The target is a protein from a Flavobacteriales bacterium that contains an RNA polymerase sigma-70 region 2 domain. Its binding site is mostly helical, with hydrophobic side chains set among charged ones. The binder is a nanobody, numbered sequentially along its chain, as is the target.

Target: MSDQELLEGLRAHDRKVVERVYELVRPGLIKYVRDNSGTRDEALDIIQEAMLVAYLHITGPDFALTSALGTYVQGIGRNLWLKHLERYKKRYTPESHLRRSDNEA

Starting nanobody: QVQLVESGGGLVQAGGSLRLSCAASGRTVSIYISGWFRQAPGKEREFVAVVYWRRGFTDYAHSVKGRFTISRDNAKNTVYLQMNSLKPEDTAVYYCAVSLTSNFFDLEFYWGQGTQVTVSS

Predicted starting complex, target first:
């Protein structure tokens, strides 16, 4: 299935295409999340979120695919995990802007 | 069955702010995904903002990022869109949308009837 076929099918929320995109990104996103402080269950959630984000953007009027679709969705999933890690860091690190004593010297 | 009621639209000058609300009601409602979409005359409906309730993740269309903020109140089954630094090109009917499942395979949005936002120069 070509990238254009995957893109059009995902825009239409075609069940067979949705399943194929899921399987394209699943092993890489599971590995990425588990390699970066996450669990398999968290990775499964990230995959669902990444597919939704991709879906919302590809149905926008100005979207143009500049990479393979699986690469695009996988990039979204990695970015979502990084955002999750940044929220984790802010709760448990002294470097937040709310703790700026180091910069006053 | 879920019913959505948007409010907070209106006429505002460029540079101004509005806050949209979308209250979900019905016998029993568990919301997993909430979003805002908009449609200007003669254009297709476009994504504006989404919040994924389980993880609290949010995302925005490029054209509104940094100016709009989506938030939620789980106790009231209400989602909000804070719109700052409004521009004439933000003029549209704004639609609330919710999904009662987090499973993208079964994704189905329930839509509100929309609220008009008009930004004058």
């Amino acid at each position: 299935m070509s990238d254009q076929e995957l893109l059009e099918g995902l825009r239409a929320h075609d069940r067979k295409v949705v399943e194929r995109v899921y399987e394209l990104v699943r092993p890489g996103l599971i590995k990425y999340v588990r390699d970066n402080s996450g669990t398999r269950d968290e990775a499964l959630d990230i995959i669902q979120e990444a597919m939704l984000v991709a879906y919302l953007h590809i149905t926008g009027p100005d979207f143009a695919l500049t990479s393979a679709l699986g690469t695009y969705v996988q990039g979204i999933g990695r970015n979502l995990w990084l955002k999750h890690l940044e929220r984790y860091k802010k709760r448990y690190t002294p470097e937040s802007h709310l703790r700026r004593s180091d910069n006053e010297a | 069955q879920v019913q959505l009621v948007e409010s907070g639209g209106g006429l505002v000058q460029a540079g101004g702010s509005l806050r949209l609300s979308c209250a979900a009601s019905g016998r029993t409602v568990s919301i997993y995904i909430s979003g805002w979409f908009r449609q200007a005359p003669g254009k297709e409906r476009e994504f504006v903002a989404v919040v994924y309730w389980r993880r609290g993740f949010t995302d925005y269309a490029h054209s509104v990022k940094g100016r709009f903020t989506i938030s939620r109140d789980n106790a009231k089954n209400t989602v909000y869109l804070q719109m700052n630094s409004l521009k004439p090109e933000d003029t549209a009917v704004y639609y609330c949308a919710v999904s009662l499942t987090s499973n993208f395979f079964d994704l189905e949005f329930y839509w509100g009837q929309g609220t008009q936002v008009t930004v004058s120069s």

All structures and binding effects here are model predictions, and experiments might show something different. Each trial mutates the reference, the best nanobody so far.

## Trial 1: Three tyrosines

Problem: Binder F57 (CDR2) packs against target V53 and L80. In CDR3, F105 meets target R15, V18, E19 and Y22, while F109 grazes L52. Would F57Y, F105Y and F109Y change predicted binding?

Solution: Yes, it is far weaker. No reliable pose emerges, so contacts cannot tell us which added hydroxyl matters.

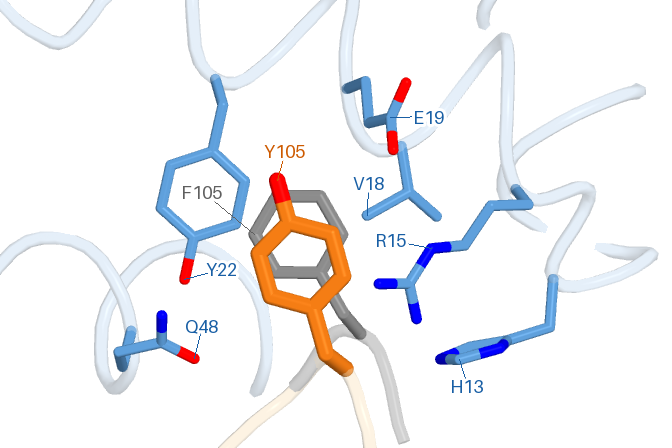
F105Y near target R15, V18, E19 and Y22, with the old side chain gray, the new one orange and target residues blue. In every panel, a dashed line is a polar contact in that particular model; some don't hold up in repeat predictions, and the text doesn't count them.

## Trial 2: Aliphatics and a longer acid

Problem: Binder F104 (CDR3) fills a pocket of target L10, H13, V18, M51, L52 and Y55. Binder D59 (CDR2) touches target V53 and hydrogen-bonds to H57. Do F57L, D59E and F104I tighten or loosen the modelled complex?

Solution: They loosen it. Binder E59 keeps both contacts, but L57 loses target V53, and I104 loses target L10 and Y55. Reduced packing is a plausible cause.

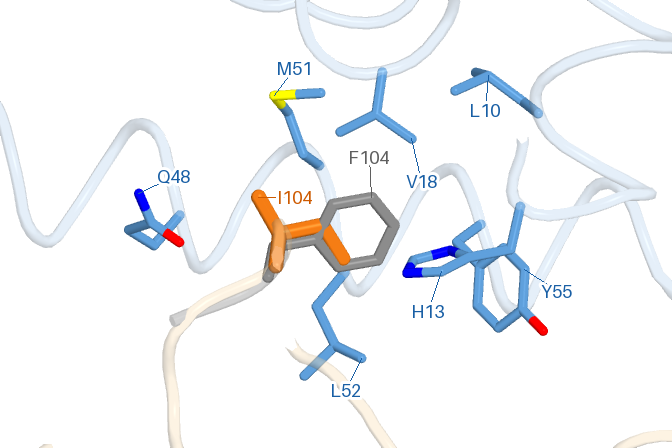
F104I among target L10, V18, M51 and Y55.

## Trial 3: Hydroxyls in two loops

Problem: Binder D106 (CDR3) forms a salt bridge with target R15. Is D106T, combined with F57Y and F109S, deleterious to predicted binding?

Solution: Yes, severely, and the pose becomes uncertain. Threonine cannot form that bridge, but this trial shares F57Y with trial 1, and nothing separates the causes.

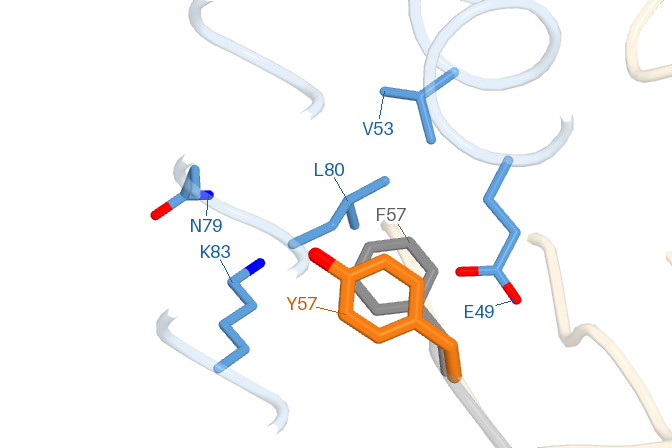
F57Y, overlaid on the reference pose, near target V53 and L80.

## Trial 4: Moving an arginine

Problem: Binder R55 (CDR2) forms salt bridges with target D45 and E49, while binder N103 (CDR3) brushes Q48. What happens to predicted binding with R55S, N103R and F105Y?

Solution: It deteriorates. Binder S55 loses both bridges, R103 adds no firm contact, and Y105 leaves target V18 and Y22. Either loss could contribute.

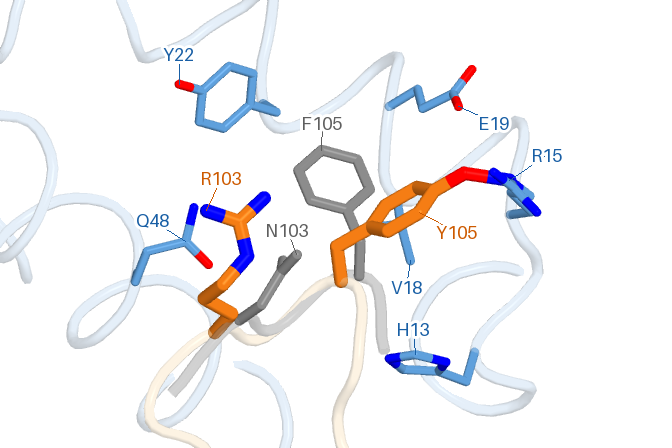
F105Y and N103R near target R15, E19 and Q48.

## Trial 5: Leucine at 104

Problem: Besides filling its pocket, binder F104 makes backbone hydrogen bonds to target H13 and Q48. Is F104L alone a predicted improvement or regression?

Solution: A regression. Leucine packs only against target Q48, M51 and L52, and the Q48 hydrogen bond disappears. It seems too small to replace the ring.

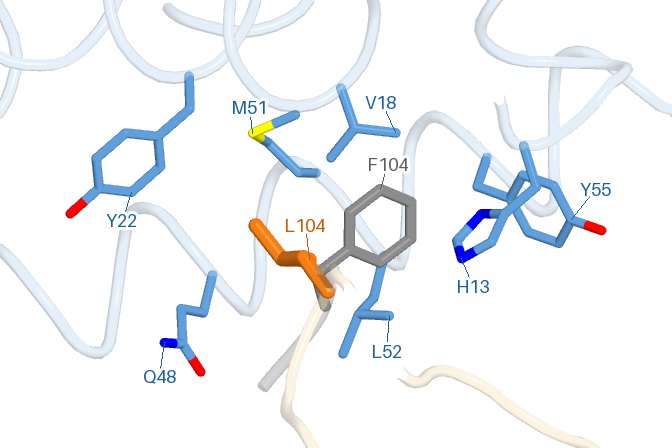
F104L beside target Q48, M51 and L52.

## Trial 6: Three neighbours in CDR3

Problem: Binder N103 skims target Q48, beside the closely packed F104 and F105. Would N103V, F104T and F105Y alter predicted binding?

Solution: Yes, it weakens. Binder T104 makes no lasting contact, and Y105 retains only target Y22. The nanobody shifts, with its F47 and V50 leaving target L56, which suggests that CDR3 helps hold the whole pose.

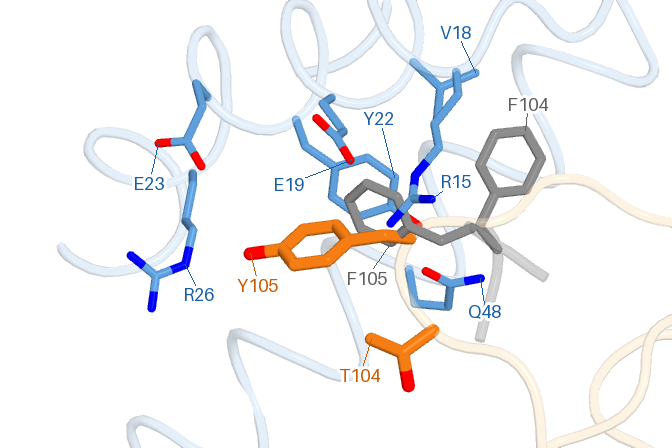
F105Y and F104T near target V18, Y22 and Q48.

## Trial 7: Phenylalanine at 52

Problem: Binder Y52 (CDR2) rests against target E49 and L52. Does Y52F tighten or loosen the modelled complex?

Solution: It tightens it, and becomes the reference. The ring keeps both contacts and gains target V53, although binder D59 loses touch with that valine. The hydroxyl had no evident hydrogen bond to the target, so a plain ring probably suits this greasy patch better.

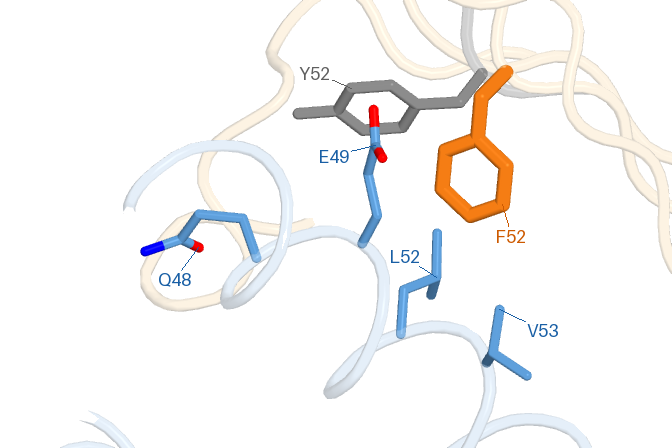
Y52F against target E49, L52 and V53.

## Trial 8: Position 104 in a new background

Problem: Binder F104 still spans its pocket, from target L10 to Y55. With Y52F in place, is F104L deleterious to predicted binding?

Solution: Yes. Leucine packs against just target V18 and M51, and neighbouring binder F105 loses Y22. Again, the pocket appears underfilled.

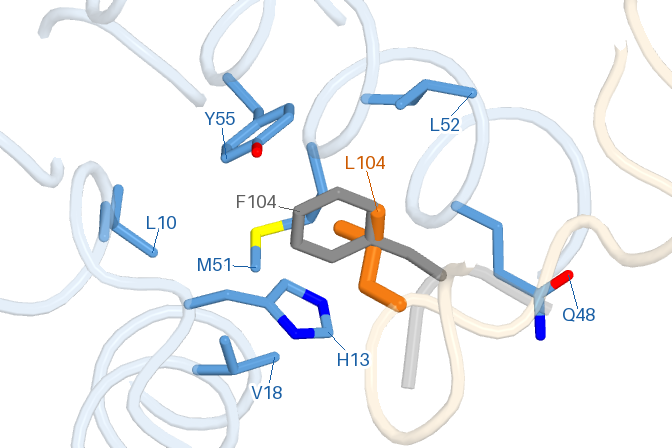
F104L among target L10, V18, M51 and Y55.

## Trial 9: Rearranging CDR2

Problem: Binder F52 covers target E49, L52 and V53, R55 bridges to D45 and E49, and G56 has a backbone hydrogen bond to R87. How does predicted binding respond to F52R, R55Y and G56W?

Solution: It deteriorates. Binder R52 pairs with target E49 but loses V53, Y55 hydrogen-bonds to D45, and W56 only grazes R87 and R91. The new bonds apparently do not repay the lost ones and the lost packing.

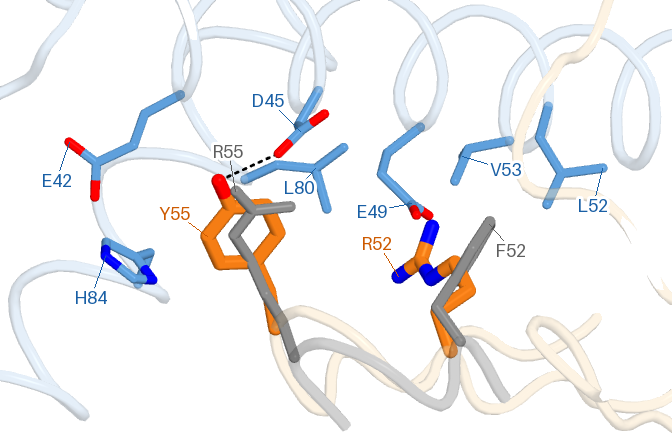
R55Y and F52R near target D45, E49, L52 and H84.

## Trial 10: Lysine at 55

Problem: Binder R55 pairs with target D45 and E49 and touches I46. Is R55K a predicted improvement or regression?

Solution: Neither; it performs on par, and the reference stays. Lysine keeps both bridges, which may be why losing the target I46 contact and binder R54's bridge to D45 costs so little.

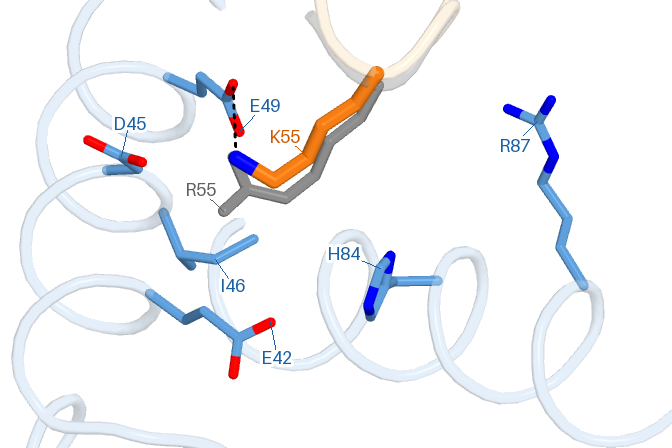
R55K near target D45, I46 and E49.

## Trial 11: Moving a ring

Problem: Binder S34 (CDR1) has no stable target contact, and R55 holds its two bridges. In this reference, binder F57 lies against target I46, E49, L80, K83 and H84. Would S34E, R55F and F57S change predicted binding?

Solution: Yes, it strengthens, and all three enter the reference. Binder F55 packs against target E42, D45, I46, W81 and H84, S57 hydrogen-bonds to E49, and E34 stays out of contact. Broad packing may outweigh exposed salt bridges, though this trial cannot divide the credit.

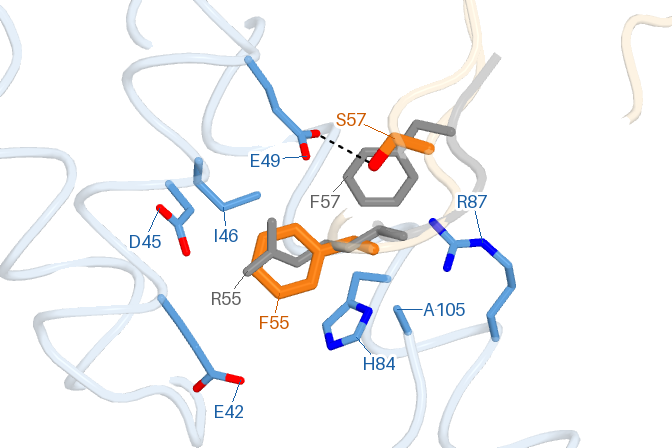
R55F and F57S near target D45, I46, E49 and H84.

## Trial 12: Three phenylalanines

Problem: Binder F52 covers target L52 and V53, F55 reaches W81, and F104 fills its pocket. Do F52L, F55Y and F104L tighten or loosen the modelled complex?

Solution: They loosen it greatly. Binder L52 keeps only target E49, binder Y55 loses target E42 and W81, and binder L104 loses target L10 and L52. The packing losses probably add up.

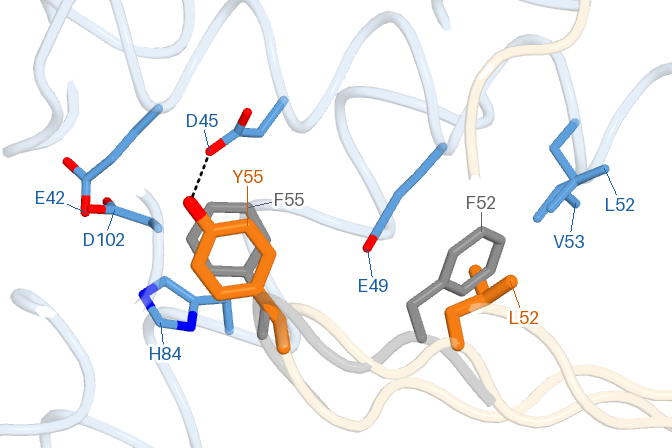
F55Y and F52L near target D45, E49, V53 and H84.

## Trial 13: Polarity in every loop

Problem: Binder I33 (CDR1) touches target L52, S57 hydrogen-bonds to E49, and F105 reaches Y22. Are I33N, S57D and F105H deleterious to predicted binding?

Solution: Yes, strongly. Binder D57 gains a bridge to target R87 but sits near the like-charged E49. Binder H105 loses target Y22, and N33 puts an amide against L52. Repulsion and poorer hydrophobic contact may both contribute.

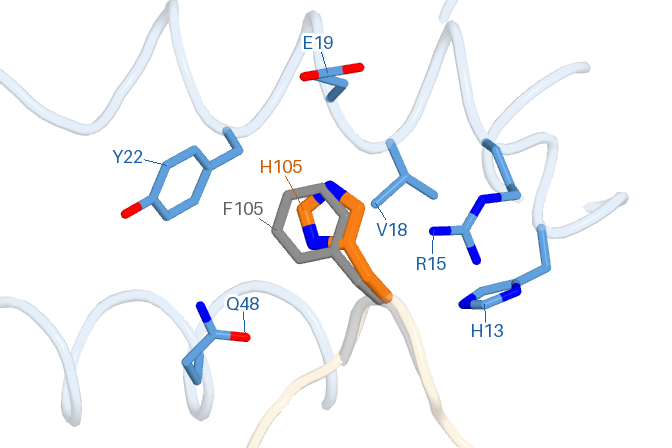
F105H near target R15, V18, E19 and Y22.

## Trial 14: Histidine at 52

Problem: Binder F52 packs against target E49, L52 and V53. What happens to predicted binding with F52H?

Solution: It deteriorates sharply. Histidine loses target V53, but tyrosine lacked that contact too, so the smaller ring's polarity may also matter.

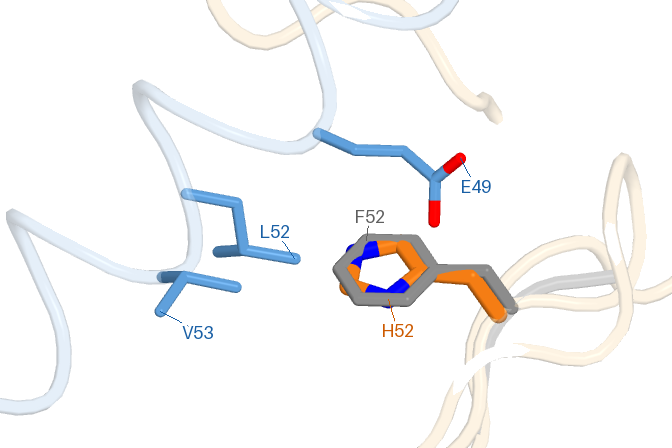
F52H beside target E49, L52 and V53.

## Trial 15: Serine at 55

Problem: Binder F55 lies across target E42, D45, I46, W81 and H84. Is F55S a predicted improvement or regression?

Solution: A regression. Serine hydrogen-bonds to target E49 and keeps the backbone bond to R87, but all the ring's packing goes. That packing therefore seems to be worth more than the new polar contact.

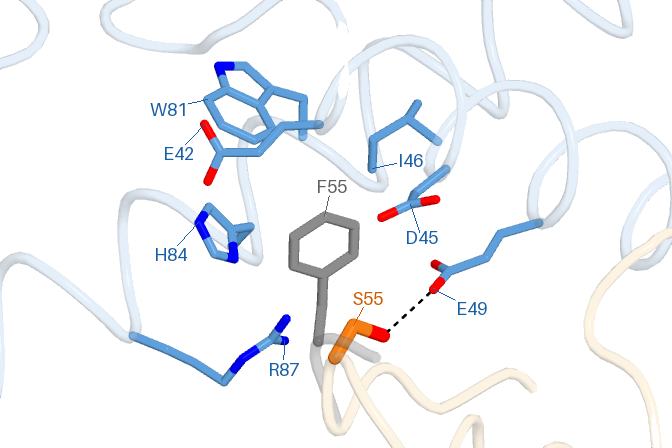
F55S near target I46, E49, W81 and R87.

## Trial 16: Along CDR2

Problem: Binder F55 reaches target W81, G56 skims R87 and A105, and D59 hydrogen-bonds to H57. Would F55Y, G56T and D59V alter predicted binding?

Solution: Yes, it weakens. Binder Y55 gains a hydrogen bond to target D45 but loses W81, T56 packs against R87, and V59 cannot bond to H57. Either lost contact could be responsible.

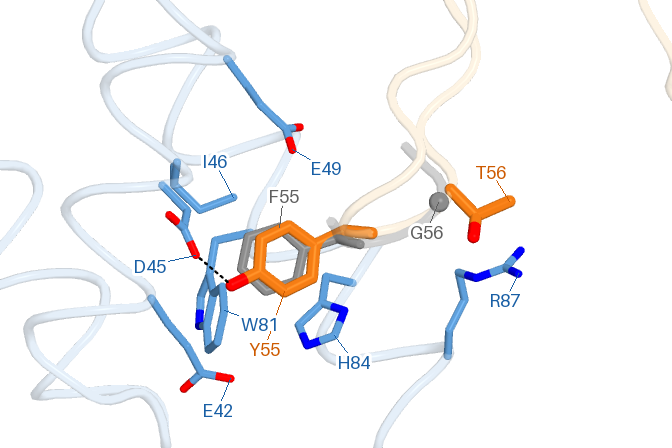
F55Y and G56T near target D45, W81 and R87.

## Trial 17: Tyrosine at 59

Problem: Binder D59 touches target V53 and hydrogen-bonds to H57. Does D59Y tighten or loosen the modelled complex?

Solution: It loosens it greatly. Tyrosine adds packing against target L80 but gives up the H57 bond. That loss, or the ring's bulk, is the likely cost.

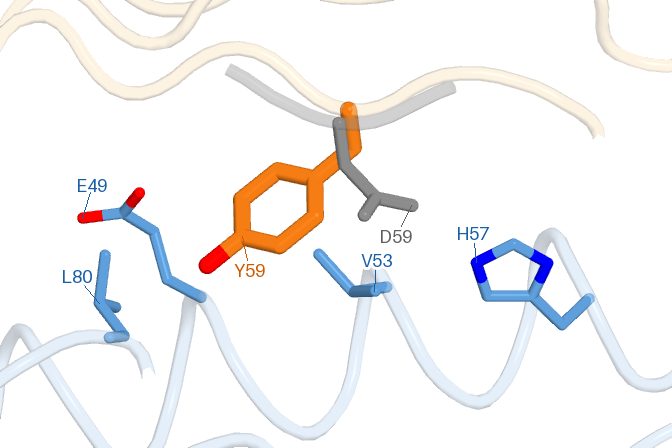
D59Y near target V53, H57 and L80.

## Trial 18: Leucine, amide and phenol

Problem: Binder F55 contacts target W81, D59 bonds to H57, and F104 reaches L10. Are F55L, D59N and F104Y deleterious to predicted binding?

Solution: Yes. Binder N59 preserves its contacts, but L55 packs only against target I46 and H84. Binder Y104 loses target L10 and both backbone hydrogen bonds, hinting that the pocket accommodates a hydroxyl poorly.

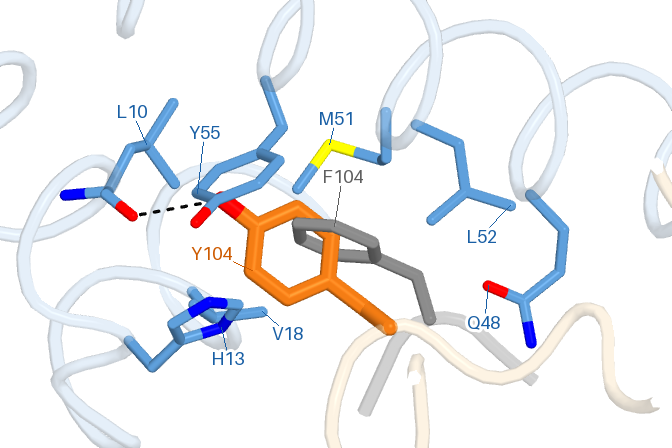
F104Y among target L10, H13, Q48 and M51.

## What this target wants

The best design comes from trial 11. It carries S34E, Y52F, R55F and F57S, and is predicted to bind far better than the starting nanobody, with a confidently modelled interface.

Final nanobody: QVQLVESGGGLVQAGGSLRLSCAASGRTVSIYIEGWFRQAPGKEREFVAVVFWRFGSTDYAHSVKGRFTISRDNAKNTVYLQMNSLKPEDTAVYYCAVSLTSNFFDLEFYWGQGTQVTVSS

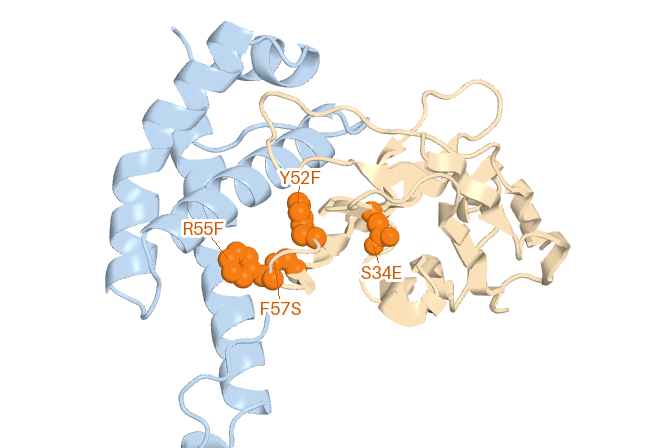
The final complex, with the target pale blue, the binder pale orange and the changed side chains as orange spheres.

The predictions favor phenylalanine at three binder positions: 52 against target L52 and V53, 55 against I46, W81 and H84, and 104 in the pocket lined by L10, V18 and M51. They also support keeping binder F105 over target V18 and Y22, though it is only ever mutated in combination. Binder I33, F37, F47, V50 and L107 complete the hydrophobic cover of target L52, Y55 and L56.

Around this core, the best model pairs binder D59 with target H57, S57 with E49, R54 with D45, and D106 with R15. The predictions argue against histidine at binder position 52, serine at 55, tyrosine at 59 and leucine at 104. More tentatively, they discourage an acid at 57, next to target E49.